Redesigning a minibinder against Brevibacterium UPF0102 protein HMPREF0183_1743

The starting design was a 68-residue minibinder that laid two helices against its target, the UPF0102 protein HMPREF0183_1743 from Brevibacterium. Nothing here was measured: the structures and the effects on binding are all computational predictions.

Target sequence: MKRNQTLGALGEQFATDHLKGLGWHILDRNWRCRRGEIDIIARDGTSVVFVEVKTRNTVRAGHPLEHVSYFKMRTLRGLAIAWLSAQPEWVPEFRVDVIGIVWNSGQPVLTHVRNAQ

Starting design: LEEEKRALARLKRSYAKTKAFYAALKAEIERNGDTSEESVARLARAKKNANEMEELIAEDEEYIRENQ

Predicted starting complex, target first:
């Protein structure tokens, strides 16, 4: 493991590589504004997809996807709207996905929940 | 300060387009008698997008008023 690399950073990179493997185009990563941050912004064909990545090193605290609250999803959608509104081209449809990663012993297990709103 | 006002103007333009998209989608689904789960979900997402844009506009207007 490289110095100063966190579990979250490893999970985010793993999720990025997963999405690239699906043929998605990564538009931005770790985009920030005054309202918060979006982990990954990607294009899946004609759709723009906003992806939240949750990484845990165990399931003892519950599966990473079990902790995605209504308020977190609402926050992510607001951030997505902010990002889209700043783009030169208006996109009629977008969605929010969540990727959960359980990463122990160097064998990550990835679950991708599409349209997790 | 002025960047926040420009961002709000962009959001309002996006909102107008989103409302128009929702209205057109709704009319098409109704005209076709389309009750598929996919179309119901599309319409629900488009409505949610418009509603949340409206809320964000109100929040940004309040923020600007408080900081003028």

Helix 2 of the binder made most of the contacts. Its acidic residues E52, E55, E59 and D60 faced the target's arginines R77, R74, R35 and R34, while its M53 and L56 rested on I81 in a target helix. Helix 1 brought K17, T18 and F21 up to W90 in a target loop. Each step changed the parent sequence, meaning the best design so far, which at first was the starting design.

1. R10K/K48T changed binder R10, which grazed target S85 and A86, and K48, which lay against the like-charged target R77. Against the target, the variant was predicted to perform on par with the parent sequence, and it was not kept. K10 remained peripheral, T48 hardly reached R77, and binder N49 lost its hydrogen bond to R77. Any relief of repulsion may have been offset by lost contact.

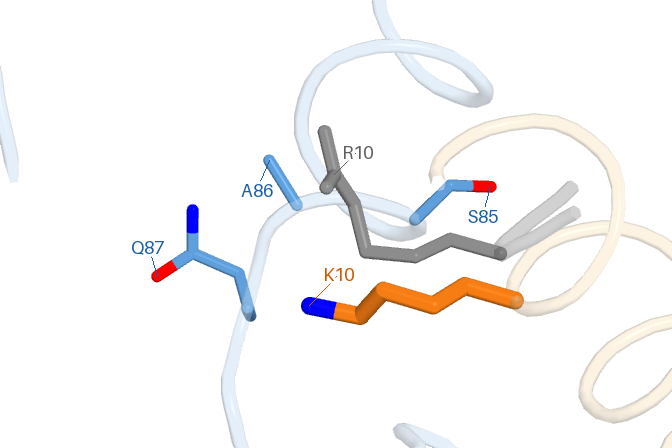
R10K beside target S85, A86 and Q87, with the old side chain in gray, the new one in orange and target residues in blue. In every panel, a dashed line is a polar contact in that particular model; the discussion ignores those that don't recur across predictions.

2. F21P/E55R replaced the binder ring that covered target W90, P92 and E93, and the acid that paired with target R74. In the model, this pair appeared to disfavor binding. P21 made no lasting contact, binder K17 and T18 let go of W90, and R55 sat against R74. A proline within a helix and a reversed charge were both plausible causes.

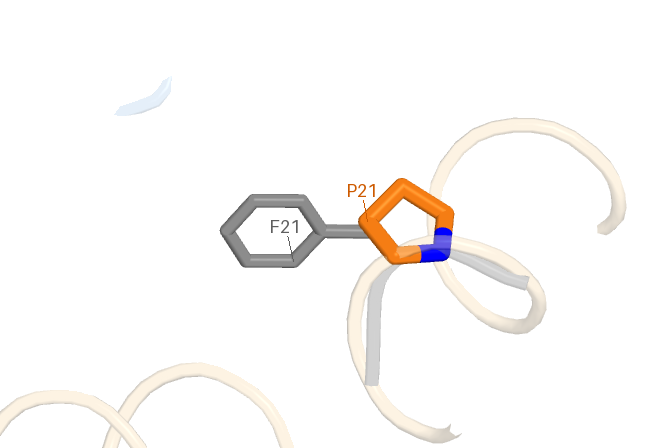
F21P, with the old binder laid onto the new pose and no target residue near enough to draw.

3. K17Y/R45H altered binder side chains that leaned on target W90 and Q117, respectively. Predicted binding afterward was level with that of the parent sequence, which stayed in place. Y17 still lay on W90, and H45 hydrogen-bonded to the backbone of target F94, apparently trading one contact for another of similar worth.

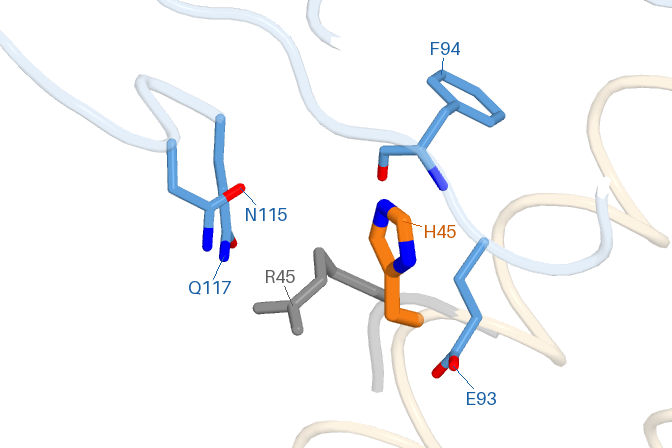
R45H with target E93, F94, N115 and Q117.

4. R42A/E52P/D60N changed binder residues that formed salt bridges, R42 with target E93, E52 with target R77, and D60 with target R34 and R35. Placed in the parent sequence, these changes shifted computed binding sharply for the worse. The complex could not be modelled with confidence, so no new contacts could be read. Lost charge pairing and a proline in the middle of helix 2 may both have contributed.

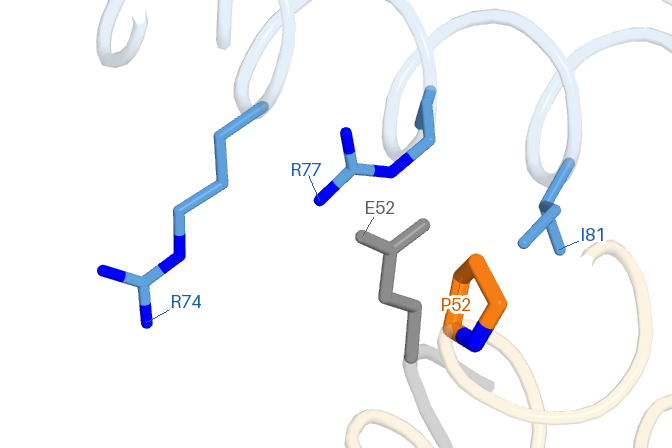
E52P with target R74, R77 and I81.

5. In L11A/N49Q/E59I, binder L11 had brushed target I81 and S85, N49 had hydrogen-bonded to target R77 and touched F94, and E59 had paired with target R35. The calculation suggested poorer binding. A11 only skimmed S85, Q49 kept F94 but not the hydrogen bond, and I59 had no steady partner. The missing salt bridge was a reasonable suspect, though its loss was not tested alone.

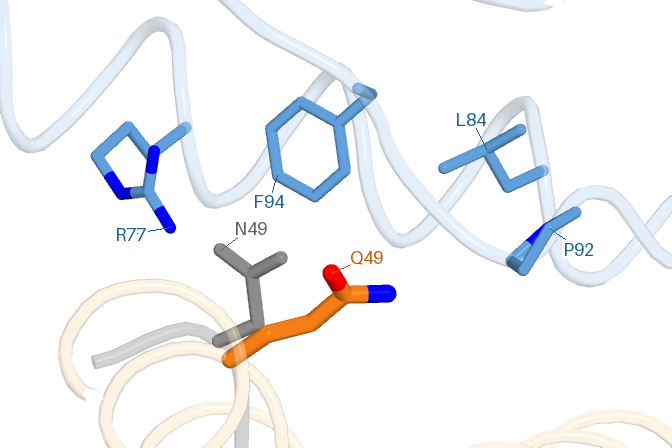
N49Q among target R77, L84, P92 and F94.

6. R10V/L11H changed two binder residues at the rim, in light contact with target I81, S85 and A86. The variant was expected to perform about as well as the parent sequence and was set aside. Both new side chains just reached S85. Elsewhere, binder K48 and N49 gained hydrogen bonds to target Q117 and the F94 backbone, perhaps balancing losses that included the salt bridge from binder D60 to target R34.

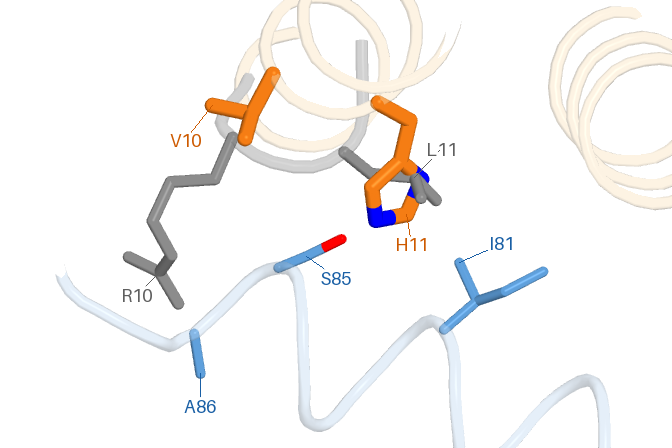
R10V/L11H near target I81, S85 and A86.

7. K17F/T18L/Y63P replaced binder K17, which lay on target W90, T18, which hydrogen-bonded to it, and Y63, which rested on target R34. Taken as a set, the changes appeared to weaken predicted binding. No reliable placement of the binder emerged. Leucine cannot supply threonine's side-chain hydrogen bond, and proline may have frayed the end of helix 2.

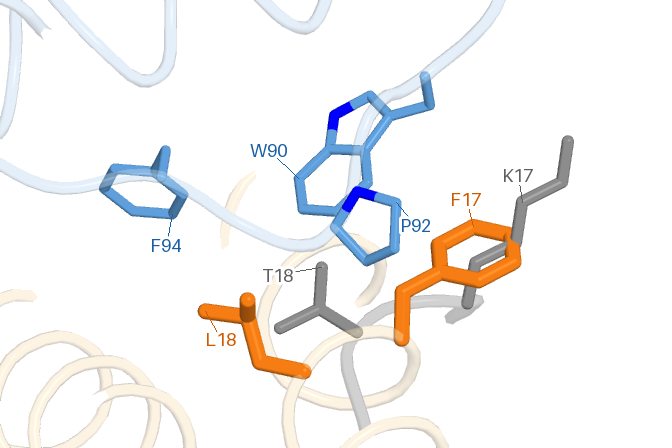
K17F/T18L with target W90, P92 and F94.

8. F21L/D60E exchanged the binder ring over target W90, P92 and E93, and lengthened the acid bridging target R34 and R35. Modelled binding after these changes was worse than that of the parent sequence. The pose was too uncertain for contacts to explain why. Conservative as both changes looked, the ring's flat face or the acid's reach may have mattered.

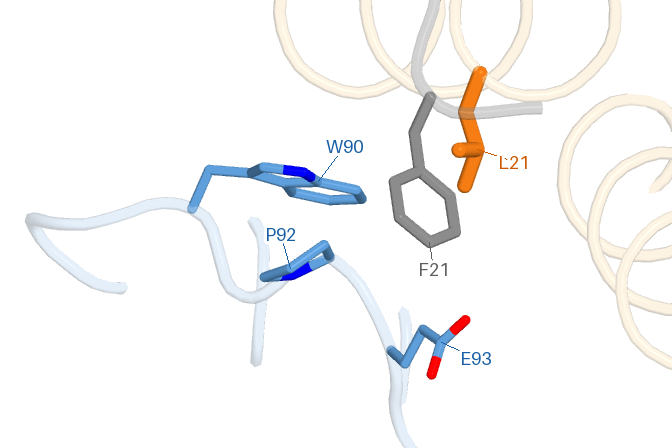
F21L beside target W90, P92 and E93.

9. F21W/E55D enlarged that same binder ring on the target's W90 loop and shortened the acid paired with target R74. Introduced into the parent sequence, the pair left predicted binding about where it was and was not carried forward. W21 covered target W90, P92 and E93, and D55 kept the salt bridge. Both positions seemed to tolerate a different size when the chemistry was preserved.

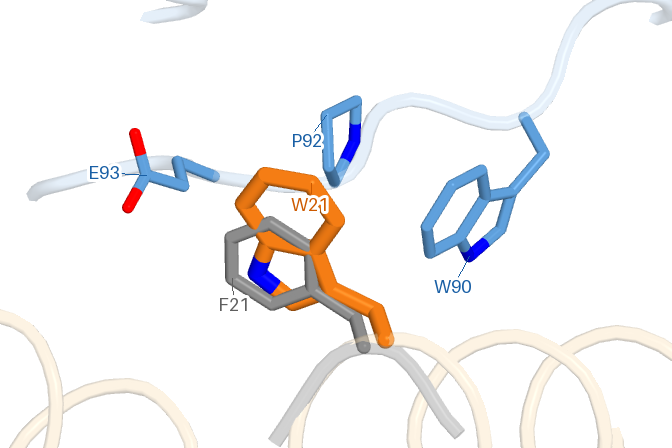
F21W beside target W90, P92 and E93.

10. N49D/L56D put acids in place of binder N49, which contacted target R77 and F94, and L56, which nestled among target R35, G78 and I81. The prediction pointed to much poorer binding. There was no trustworthy pose to inspect, but burying a carboxylate where leucine had packed would probably be costly, even near an arginine, and a charge beside F94 may have added to the penalty.

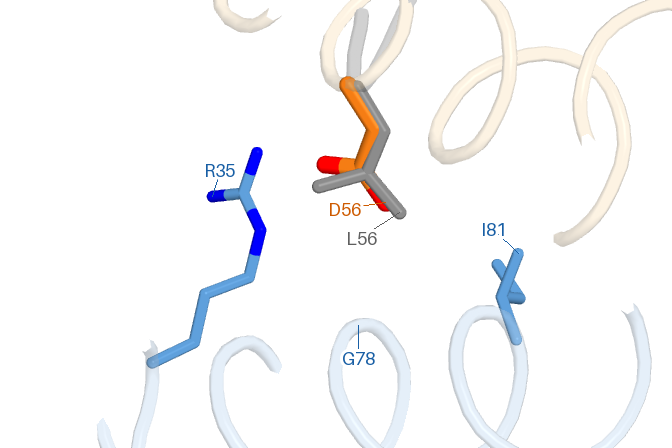
L56D with target R35, G78 and I81, the variant laid onto the earlier design's pose.

11. E4W/K48Y changed binder E4, salt-bridged to target R34, and K48, alongside target R77. Against the target, the modelled variant roughly matched the parent sequence, which was retained. W4 only grazed target R35, whereas Y48 hydrogen-bonded to R77 and lay against it and Q117. Those gains may have been cancelled as R34 lost its salt bridges to both binder E4 and D60.

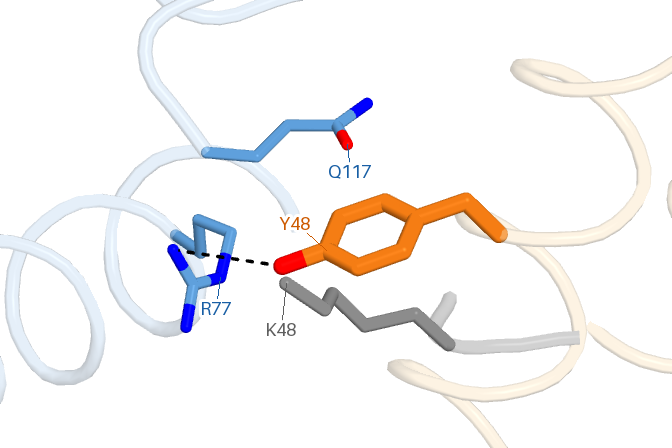
K48Y with target R77 and Q117.

12. N49G/E52Y/Y63I replaced binder N49, next to target R77 and F94, E52, paired with R77, and Y63, on target R34. Together, the changes appeared to disfavor binding in the model. Y52 spread over target R74, R77, G78 and I81, but G49 and I63 made no stable contact. The added packing apparently could not make up for the lost interactions, and glycine may have loosened the helix.

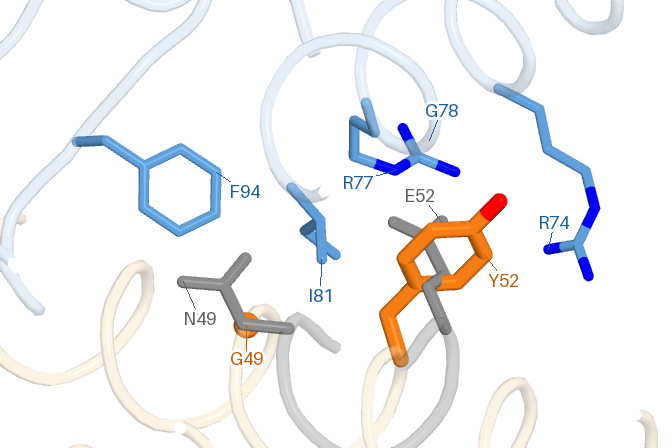
N49G/E52Y with target R74, R77, G78, I81 and F94.

13. K17F/R42N/L56E altered the binder's contact with target W90, its salt bridge to target E93, and the leucine seated on target R35, G78 and I81. Binding afterward was computed to be weaker than that of the parent sequence. The binder could not be positioned with confidence. As in step 10, an acid at position 56 was a plausible cause, though the other changes could have shared the blame.

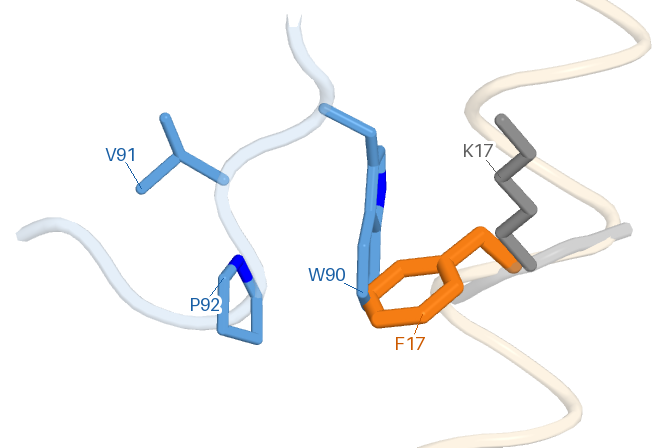
K17F with target W90, V91 and P92, the variant laid onto the earlier design's pose.

14. F21K/R45N/E55Q changed binder F21 on the target's W90 loop, R45 on target Q117, and E55 opposite target R74. In the parent sequence, the combination shifted predicted binding unfavorably. K21 scarcely reached target P92, N45 had no steady partner, and Q55 merely brushed R74. The contrast with step 9 suggested that the aromatic ring, the negative charge or both were important.

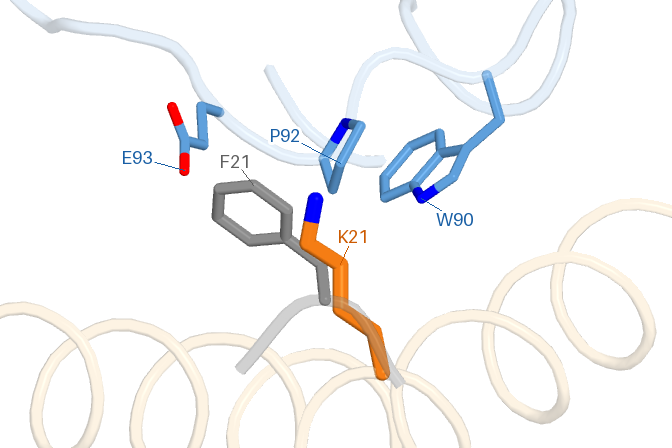
F21K beside target W90, P92 and E93.

15. In R10Q/S14F/K48R, binder R10 had skimmed target S85 and A86, S14 had just reached target S85 and W90, and K48 had lain against target R77. The calculation suggested far better binding, and the variant became the parent sequence. F14 packed against target L84, S85 and W90, Q10 settled on A86, and R48 remained beside the like-charged R77. The gain came despite lost hydrogen bonds from binder T18 and N49. Filling the space between the target's helix and W90 seemed the likeliest reason, but S14F was never tried alone.

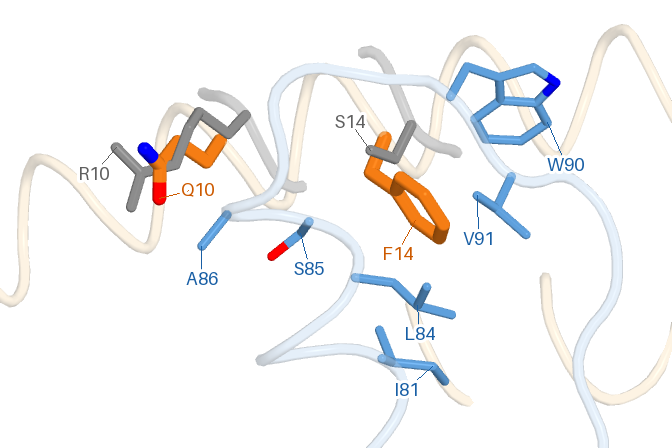
R10Q/S14F with target I81, L84, S85, A86, W90 and V91.

16. E4V/E55V replaced binder E4, by now only in faint contact with target R34, and E55, still paired with target R74. The variant was predicted to perform worse against the target than the new parent sequence and was dropped. Neither valine held a contact, although binder Q10 gained hydrogen bonds to the backbone of target S85 and Q87. Losing the R74 salt bridge was the likelier cause, consistent with steps 2, 9 and 14.

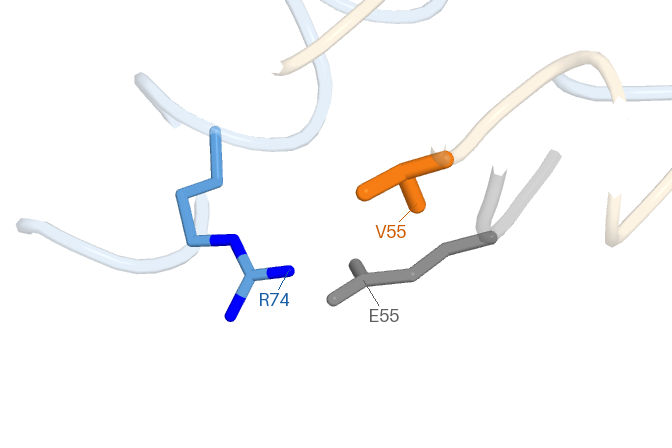
E55V opposite target R74.

17. K17L/A46I changed binder K17, which lay on target W90, and A46, which had no steady contact. Taken together, the two appeared to favor binding in the model, and both were kept. L17 stayed on W90, and I46 reached target E93, which binder F21 no longer packed against. Leucine may have offered the indole a better nonpolar surface while isoleucine extended the interface, but their contributions could not be separated.

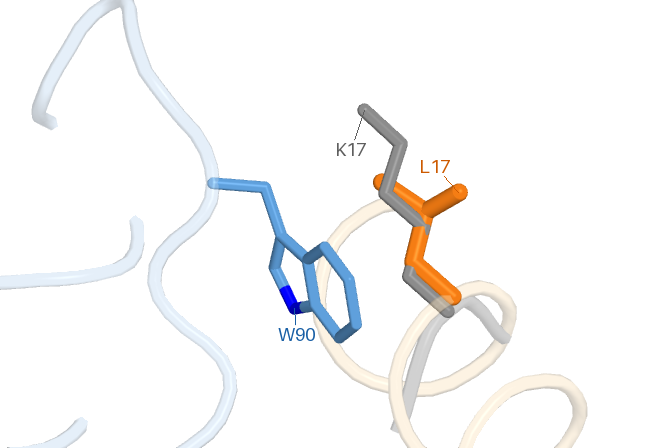
K17L against target W90.

The best design overall carried R10Q/S14F/K17L/A46I/K48R, from steps 15 and 17. Its interface was modelled with confidence, and it was predicted to bind far better than the start.

Final design: LEEEKRALAQLKRFYALTKAFYAALKAEIERNGDTSEESVARLARIKRNANEMEELIAEDEEYIRENQ

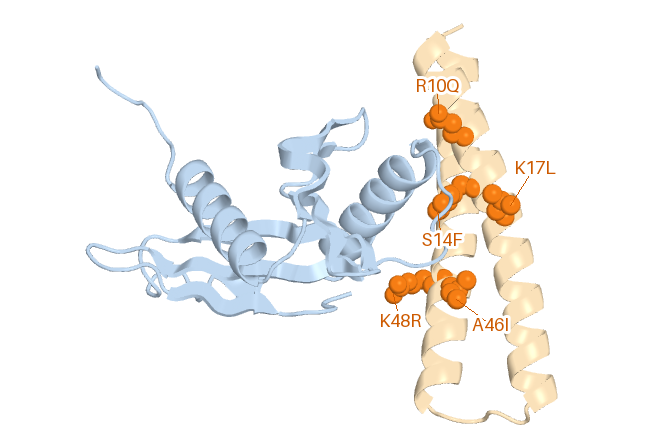
The whole final complex, with the target in pale blue, the binder in pale orange and the side chains that differ from the start as orange spheres.

For this target, the predictions favored nonpolar cover around W90 and the neighboring helix. In the best binder, that meant phenylalanine at 14, leucine at 17 and an aromatic ring at 21, with I46 against target E93. On helix 2, hydrophobic M53 and L56 covered target I81, and N49 lay on target F94. Every variant that replaced N49 fared worse, always alongside other changes, although its hydrogen bond to target R77 seemed dispensable.

Around that packing, the predictions favored complementary charge: acids at binder positions 52, 55, 59 and 60 for target R77, R74, R35 and R34, and arginine at 42 for target E93. Binder Y63 on target R34 also looked worth keeping, whereas positions 10 and 48 accepted varied side chains. With the caution that changes always came in groups, the predictions argued against proline in either helix, an acid at 56, a nonaromatic residue at 21, and giving up the salt bridges of helix 2.